# Side-chain variants of a minibinder against a bacterial DUF4286 protein

A lone tryptophan marked the binding site on the target, a bacterial DUF4286 domain-containing protein. It sat on a helix among charged and polar residues, near a proline-rich loop, and an 80-residue helical minibinder was modelled across both features. Nothing was measured at the bench: all structures and binding effects were computed predictions.

Target sequence: MKFTYVVLTNPTSPEVEDEYNRWYEEQHIPDVLRVPGVESAQRFRLTEQQRGAGPYPYKYLALYSCDAAEPDVVTNGIQERYNTPDMPISPALHADRYANYFEPITEIVSRSE

Starting binder sequence: MTTREQFREHWTRLRAVQERAAGDPEGERRVRELHRRWFREFFAYRRAAREAGSEEGVADRLSPDFVAELLELFREFESQ

In silico complex, binder last:
Amino acid sequence: MKFTYVVLTNPTSPEVEDEYNRWYEEQHIPDVLRVPGVESAQRFRLTEQQRGAGPYPYKYLALYSCDAAEPDVVTNGIQERYNTPDMPISPALHADRYANYFEPITEIVSRSE
Amino acid sequence: MTTREQFREHWTRLRAVQERAAGDPEGERRVRELHRRWFREFFAYRRAAREAGSEEGVADRLSPDFVAELLELFREFESQ
Repeated sequence: MKFTYVVLTNPTSPEVEDEYNRWYEEQHIPDVLRVPGVESAQRFRLTEQQRGAGPYPYKYLALYSCDAAEPDVVTNGIQERYNTPDMPISPALHADRYANYFEPITEIVSRSE
Repeated sequence: MTTREQFREHWTRLRAVQERAAGDPEGERRVRELHRRWFREFFAYRRAAREAGSEEGVADRLSPDFVAELLELFREFESQ
């Protein structure tokens, strides 16, 4: 089945934000992509313009496209590797995170030309 | 032992030391700083290997002072 793994995270402080982003992009994304069932990944930063004033609990988003028998295949694959040499975790990553799985309930719907 | 294997071994030992240093603020600080440096050293190694087209062309990429700090930390916490 296809599903999306949605991860919202922060660096532990502004002083380590560049380090956090470098680790995420150069180490973590490739490591997560090696987990069976993870097919693609894209990272996003919260834009400066928002409808509300904040505060915003998370500054960074990662979306992983997955295809596996069930989400537990991906969850277990990550758990086996997390903070081992196969998926070393930076101390710049804040421990508080949102990490949940979403199934599609529509097709991708595009704007008509 | 290849340079990549040395990085992996050092990571595993740092994780074990992190567990032993829990509740010791100075130990926790030293472990955190060495974890941060581990990534800087490893990324420098990977960049050099990419530019050389081979990991074997960049053997012994570990900074001697980094290795000395790691070994001192390991000696202190692994014998407890």

Each variant was made from, and compared with, the working design, meaning the best binder up to that point.

## p.Phe39Trp

Binder Phe39, on helix 2, lay against target Trp23 and the loop from Pro88 to Pro91. With tryptophan in its place, the variant came out behind in the prediction. The larger ring reached target Gln27 but left Ile89 and Pro91, while binder Trp11 and Trp38 each lost a loop contact. The extra bulk probably disturbed a close fit, and Phe39 stayed.

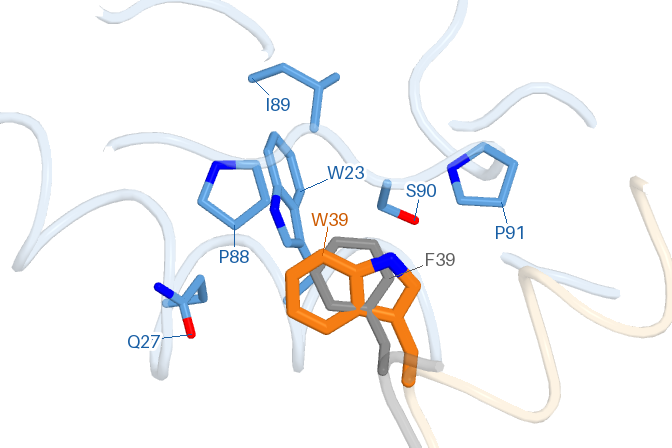
The p.Phe39Trp site with target Trp23, Gln27 and Pro88 to Pro91, showing the old side chain in gray, the new one in orange and target residues in blue. Only one of the repeated predictions is pictured each time, with dashes for its possible hydrogen bonds; the description keeps to bonds found in a majority of the models.

## p.Thr12Glu

Glutamate replaced Thr12, a helix 1 residue that only grazed target Pro85. This was expected to reduce affinity sharply, so it was dropped. The binder could no longer be placed reliably. A longer, charged side chain may have been hard to accommodate beside the loop, although no contacts were available to confirm that.

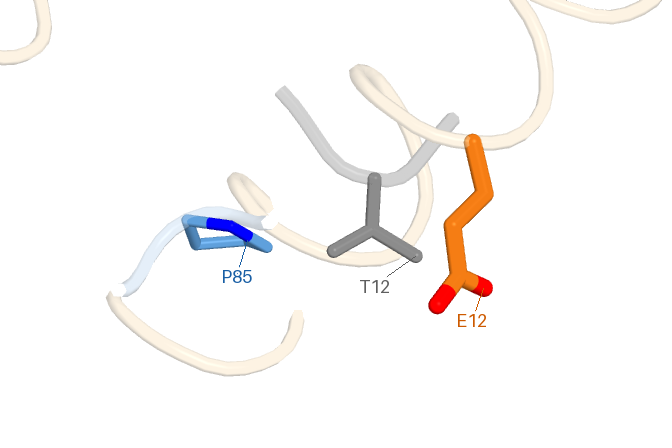
The p.Thr12Glu mutation beside target Pro85.

## p.Ala16Arg, p.Arg32Glu and p.Phe42Arg

Of these binder residues, Ala16 on helix 1 had no lasting contact, while on helix 2 Arg32 rested on target Pro91 and Phe42 brushed Gln27. The combination fell behind in the prediction and was set aside. Arg42 hydrogen-bonded to target Gln27, met Pro88 and formed a salt bridge with Asp31, whereas Arg16 and Glu32 had no steady partners. Binder Arg46 also came near target Arg34, a possible source of repulsion, but no single mutation could be blamed from this variant.

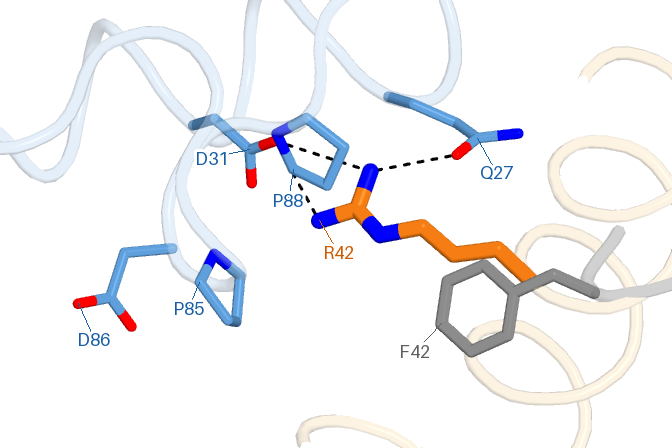
The p.Phe42Arg mutation with target Gln27, Asp31 and Pro88.

## p.Arg8Asp, p.Phe43Ser and p.Arg47Glu

Binder Arg8, on helix 1, touched target Pro85 and formed a salt bridge with Asp86. On helix 2, Phe43 covered target Arg22, Trp23 and Gln27, and Arg47 sat near the similarly charged Arg22. Mutating all three was expected to reduce affinity, and the working design stood. Glu47 removed the like-charge pairing, but Asp8 lost the bridge and Ser43 hardly reached the target helix. Those losses probably outweighed the relief, even though binder Arg4 took over the pairing with target Asp86.

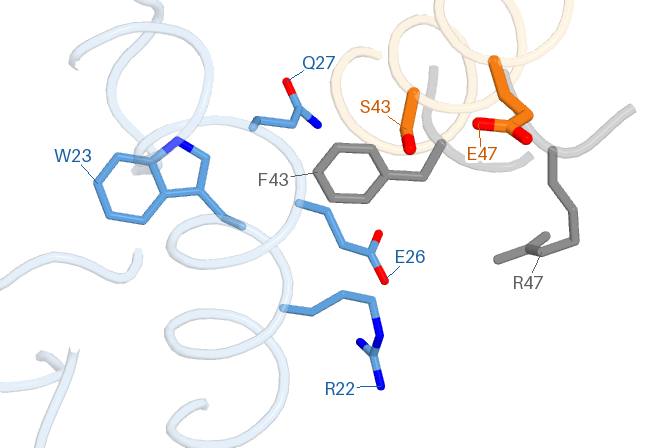
The p.Phe43Ser and p.Arg47Glu mutations with target Arg22, Trp23, Glu26 and Gln27.

## p.Arg32Glu

This mutation reversed the charge of binder Arg32, which leaned on target Pro91. The variant came out ahead in the prediction and became the working design. Glu32 still touched Pro91, and binder Arg15 lost its hydrogen bond to the backbone of target Asn83, so the contacts did not explain the gain. The same mutation had been part of a losing trio, which showed how a group can hide a useful member.

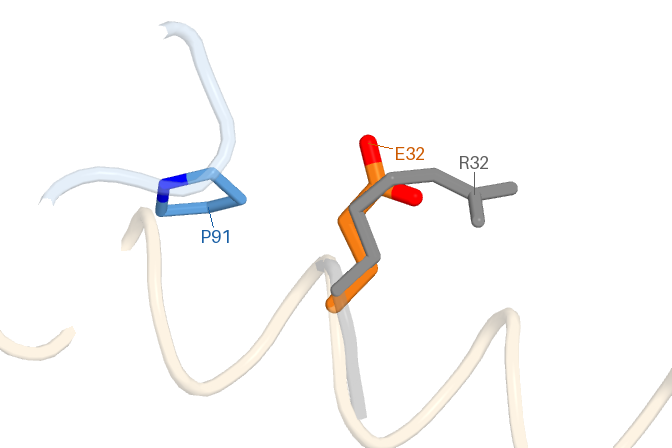
The p.Arg32Glu mutation next to target Pro91.

## p.Glu32Val, p.Trp38Phe and p.Phe43Trp

Three helix 2 residues changed together: Glu32 had touched target Pro91, Trp38 had touched Pro88, and Phe43 had spanned Arg22, Trp23, Glu26 and Gln27. The prediction put this variant far behind, and it was discarded. No dependable binding geometry emerged. Shrinking one aromatic ring while enlarging another may have spoiled the shape of the binding face.

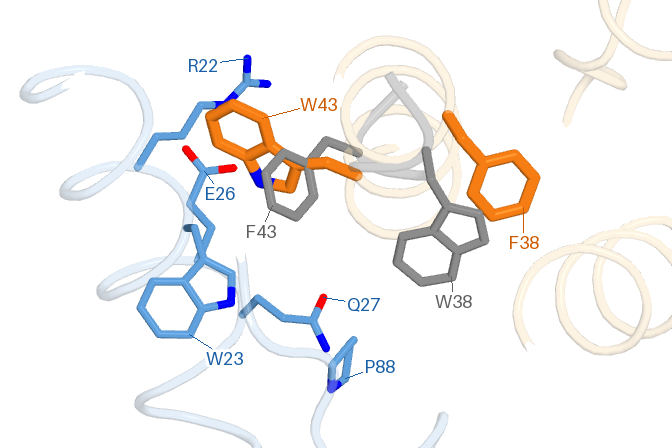
The p.Phe43Trp and p.Trp38Phe mutations, overlaid on the earlier design's pose, with target Arg22, Trp23, Glu26, Gln27 and Pro88.

## p.Arg8Tyr, p.Trp11Phe and p.His35Gln

All three binder residues faced the target loop. Arg8 paired with Asp86, and His35 on helix 2 met Pro91. Trp11 on helix 1 lay over Thr84, Pro85 and Pro88 while hydrogen-bonding to the Asn83 backbone. A large reduction in affinity was expected from the replacements, and none was kept. Tyr8 and Phe11 stayed against the loop, but the salt bridge and hydrogen bond disappeared, and Gln35 made no steady contact. Tyrosine lacks arginine's charge and phenylalanine lacks the indole NH, which suggested that packing alone was insufficient here.

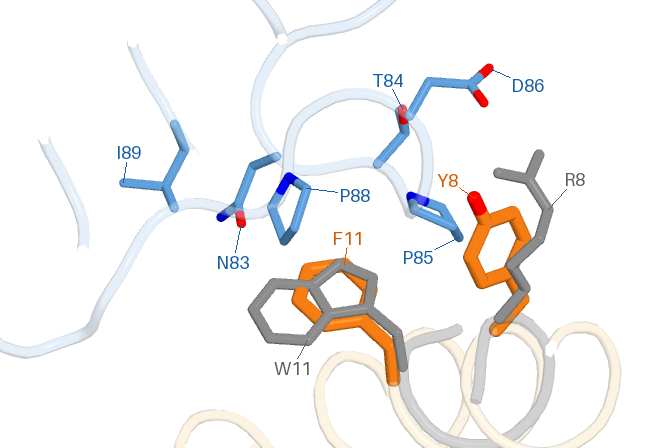
The p.Trp11Phe and p.Arg8Tyr mutations with target Asn83 to Asp86, Pro88 and Ile89.

## p.Arg36Met, p.Phe43Asp and p.Arg46Lys

Along helix 2, binder Arg36 formed a salt bridge with target Glu19 and touched Pro91, Phe43 covered the Trp23 patch, and Arg46 hydrogen-bonded to Gln27 and the Glu26 backbone. This variant landed far behind in the prediction and was not retained. Met36 added contacts with target Val16 and Ala92 but lost the bridge, Asp43 touched only Glu26, and Lys46 kept the backbone bond. Losing the charge pair and putting an acid beside a glutamate were both plausible costs.

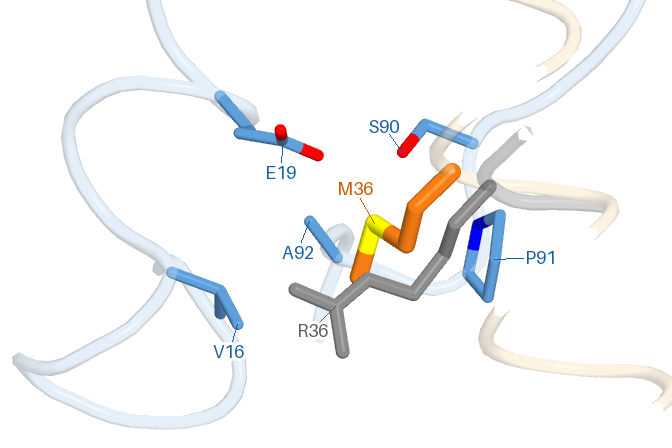
The p.Arg36Met mutation with target Val16, Glu19, Pro91 and Ala92.

## p.Phe42Lys

Lysine replaced binder Phe42, whose ring just skimmed target Gln27. Predicted affinity fell steeply, and phenylalanine remained. The complex was too uncertain to interpret. Since the ring had made so little target contact, it may have served mainly to support neighboring binder side chains, a job poorly suited to a flexible, charged residue.

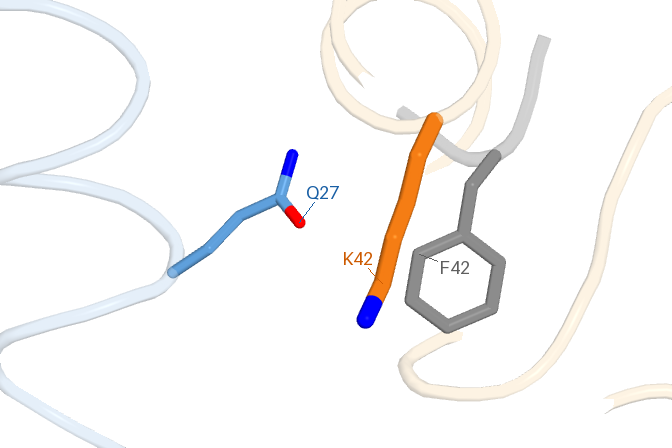
The p.Phe42Lys mutation near target Gln27.

## p.Phe42Arg

The same Phe42, at the edge of target Gln27, was changed to arginine. This variant also came out far behind in the prediction and was dropped. It had no trustworthy placement, although the earlier variant that differed only by also carrying Arg16 had shown a salt bridge to target Asp31. That difference was unexplained, but positive charge at position 42 had fared poorly each time.

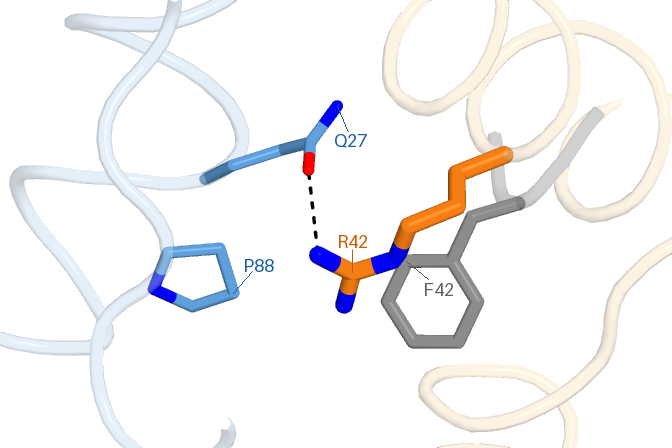
The p.Phe42Arg mutation with target Gln27 and Pro88.

## p.Arg15Val, p.Glu51Ala and p.Phe66Tyr

Binder Arg15 on helix 1 lay against target Asn83, while Glu51 on helix 2 and Phe66 on helix 3 had no consistent target contact. Together the mutations were expected to enhance affinity, and all three entered the working design. Val15 only grazed Asn83, Ala51 and Tyr66 stayed out of contact, and binder Trp11 regained a contact with target Ile89. A shorter neighbor may have let Trp11 settle, but the credit could not be divided.

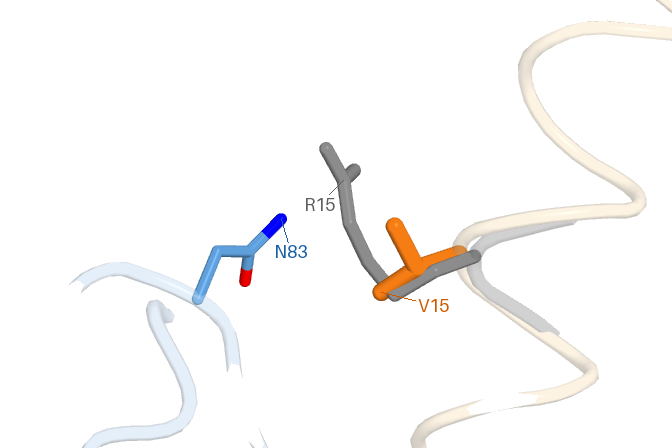
The p.Arg15Val mutation beside target Asn83.

## p.Arg36Lys

Binder Arg36, the salt-bridge partner of target Glu19 and a neighbor of Pro91, became lysine. The prediction placed the variant far behind, so arginine stayed. Lys36 touched both residues but formed no bridge. Charge alone was apparently not enough, and arginine's longer reach and broad guanidinium group probably supplied the geometry that the pairing needed.

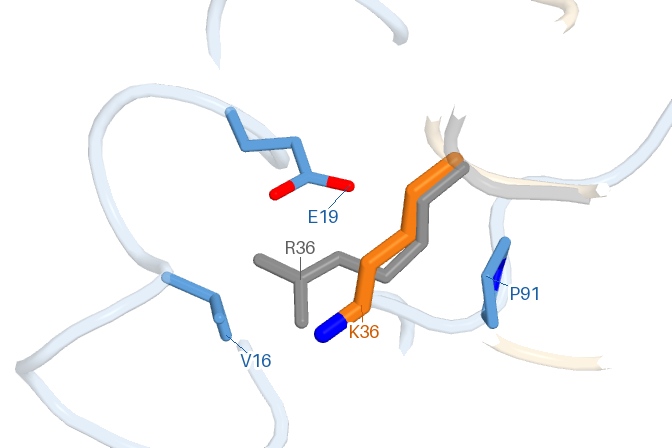
The p.Arg36Lys mutation with target Val16, Glu19 and Pro91.

## p.Arg46Lys

Lysine next replaced binder Arg46, which hydrogen-bonded to the backbone of target Glu26. The variant came out about level in the prediction, and the working design kept arginine. Lys46 preserved that bond and added one to target Gln27. Either side chain seemed an adequate donor here, so the cost of an arginine-to-lysine swap depended on its setting.

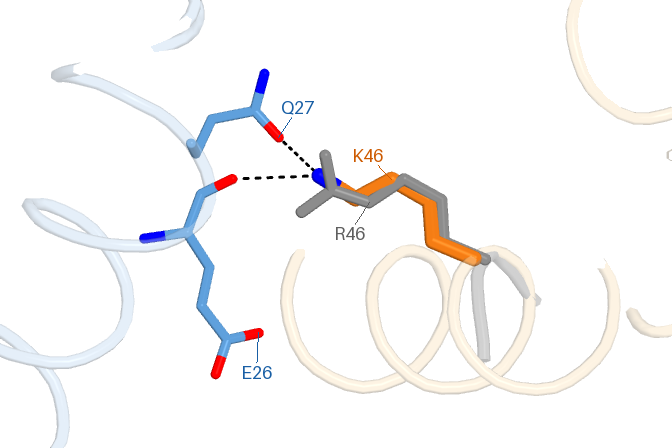
The p.Arg46Lys mutation with target Glu26 and Gln27.

## p.Arg36Thr, p.Phe42Ala and p.Arg46Met

Before these mutations, binder Arg36 paired with target Glu19, Phe42 brushed Gln27, and Arg46 bonded to the Glu26 backbone. The set was expected to reduce affinity greatly and was rejected. No reliable complex was obtained. Threonine cannot form a salt bridge, methionine's side chain cannot donate a hydrogen bond, and alanine removes a ring, so any of them could have contributed.

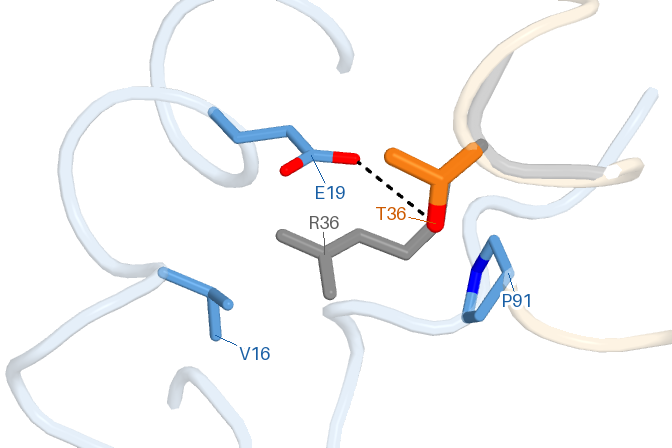
The p.Arg36Thr mutation with target Val16, Glu19 and Pro91.

## p.Arg8Lys, p.Trp11Ile and p.Arg46Thr

Binder Arg8 bridged to target Asp86, Trp11 spread over the loop between Asn83 and Ile89, and Arg46 reached the Glu26 backbone. With all three replaced, the variant trailed far behind in the prediction, leaving the working design unchanged. Its position on the target was uncertain. Losing the broad indole was a plausible cause, though the shorter side chains at positions 8 and 46 might also have missed their partners.

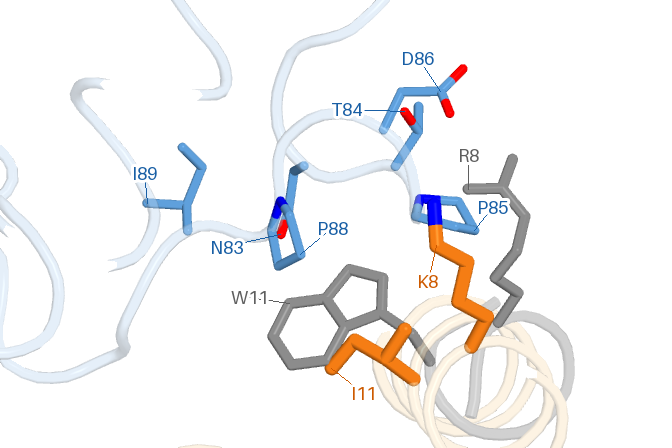
The p.Trp11Ile and p.Arg8Lys mutations with target Asn83 to Asp86, Pro88 and Ile89.

## p.His35Met

Methionine replaced binder His35, which rested against target Pro91. This variant came out ahead in the prediction and was adopted. Met35 kept the Pro91 contact, and binder Trp11 gained a further hydrogen bond to target Asn83. A flexible, nonpolar side chain probably matched the proline ring better than the polar histidine or glutamine had.

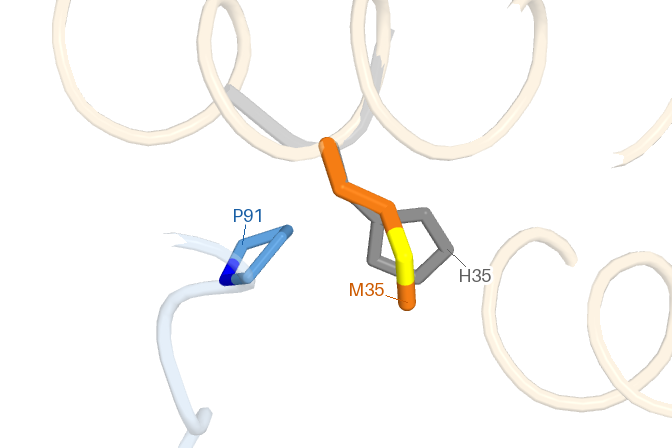
The p.His35Met mutation next to target Pro91.

## The resulting design and what the predictions favored

The best design carried p.Arg15Val, p.Arg32Glu, p.His35Met, p.Glu51Ala and p.Phe66Tyr, and it came out far ahead of the starting binder in the prediction, with a confidently modelled interface.

Final binder sequence: MTTREQFREHWTRLVAVQERAAGDPEGERRVEELMRRWFREFFAYRRAARAAGSEEGVADRLSPDYVAELLELFREFESQ

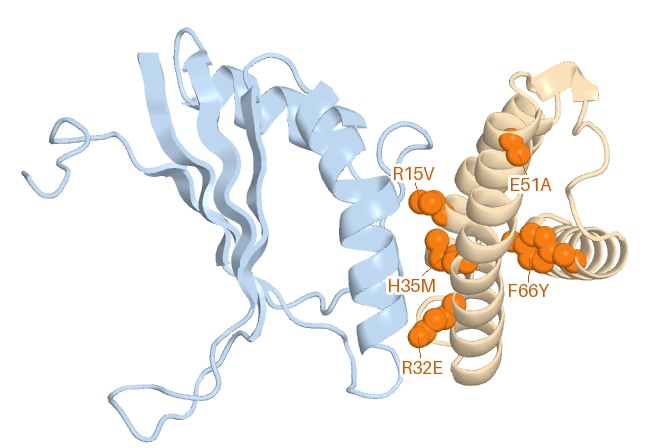
The whole final complex, with the target in pale blue, the binder in pale orange and side chains that differ from the start as orange spheres.

The predictions favored a closely fitted nonpolar face against this target. Binder Trp11 covered the proline-rich loop and hydrogen-bonded to Asn83, Trp38 and Met35 met Pro88 and Pro91 respectively, and Phe39 and Phe43 lay against Trp23. Around that face, they favored arginine at binder position 36 for target Glu19, and either arginine or lysine at 46 for the Glu26 backbone. Glutamate was preferred to arginine at 32. Binder Arg8 supplied a salt bridge to target Asp86, although it, like Trp11, Trp38 and Phe43, was only ever changed in combination.

The single mutations to avoid, by prediction, were tryptophan at 39, glutamate at 12, lysine at 36, and lysine or arginine at 42. Combinations that removed or resized the interface's aromatic rings also fared poorly. Even Thr12 and Phe42, which scarcely reached the target, were better kept than exchanged for the charged residues tried.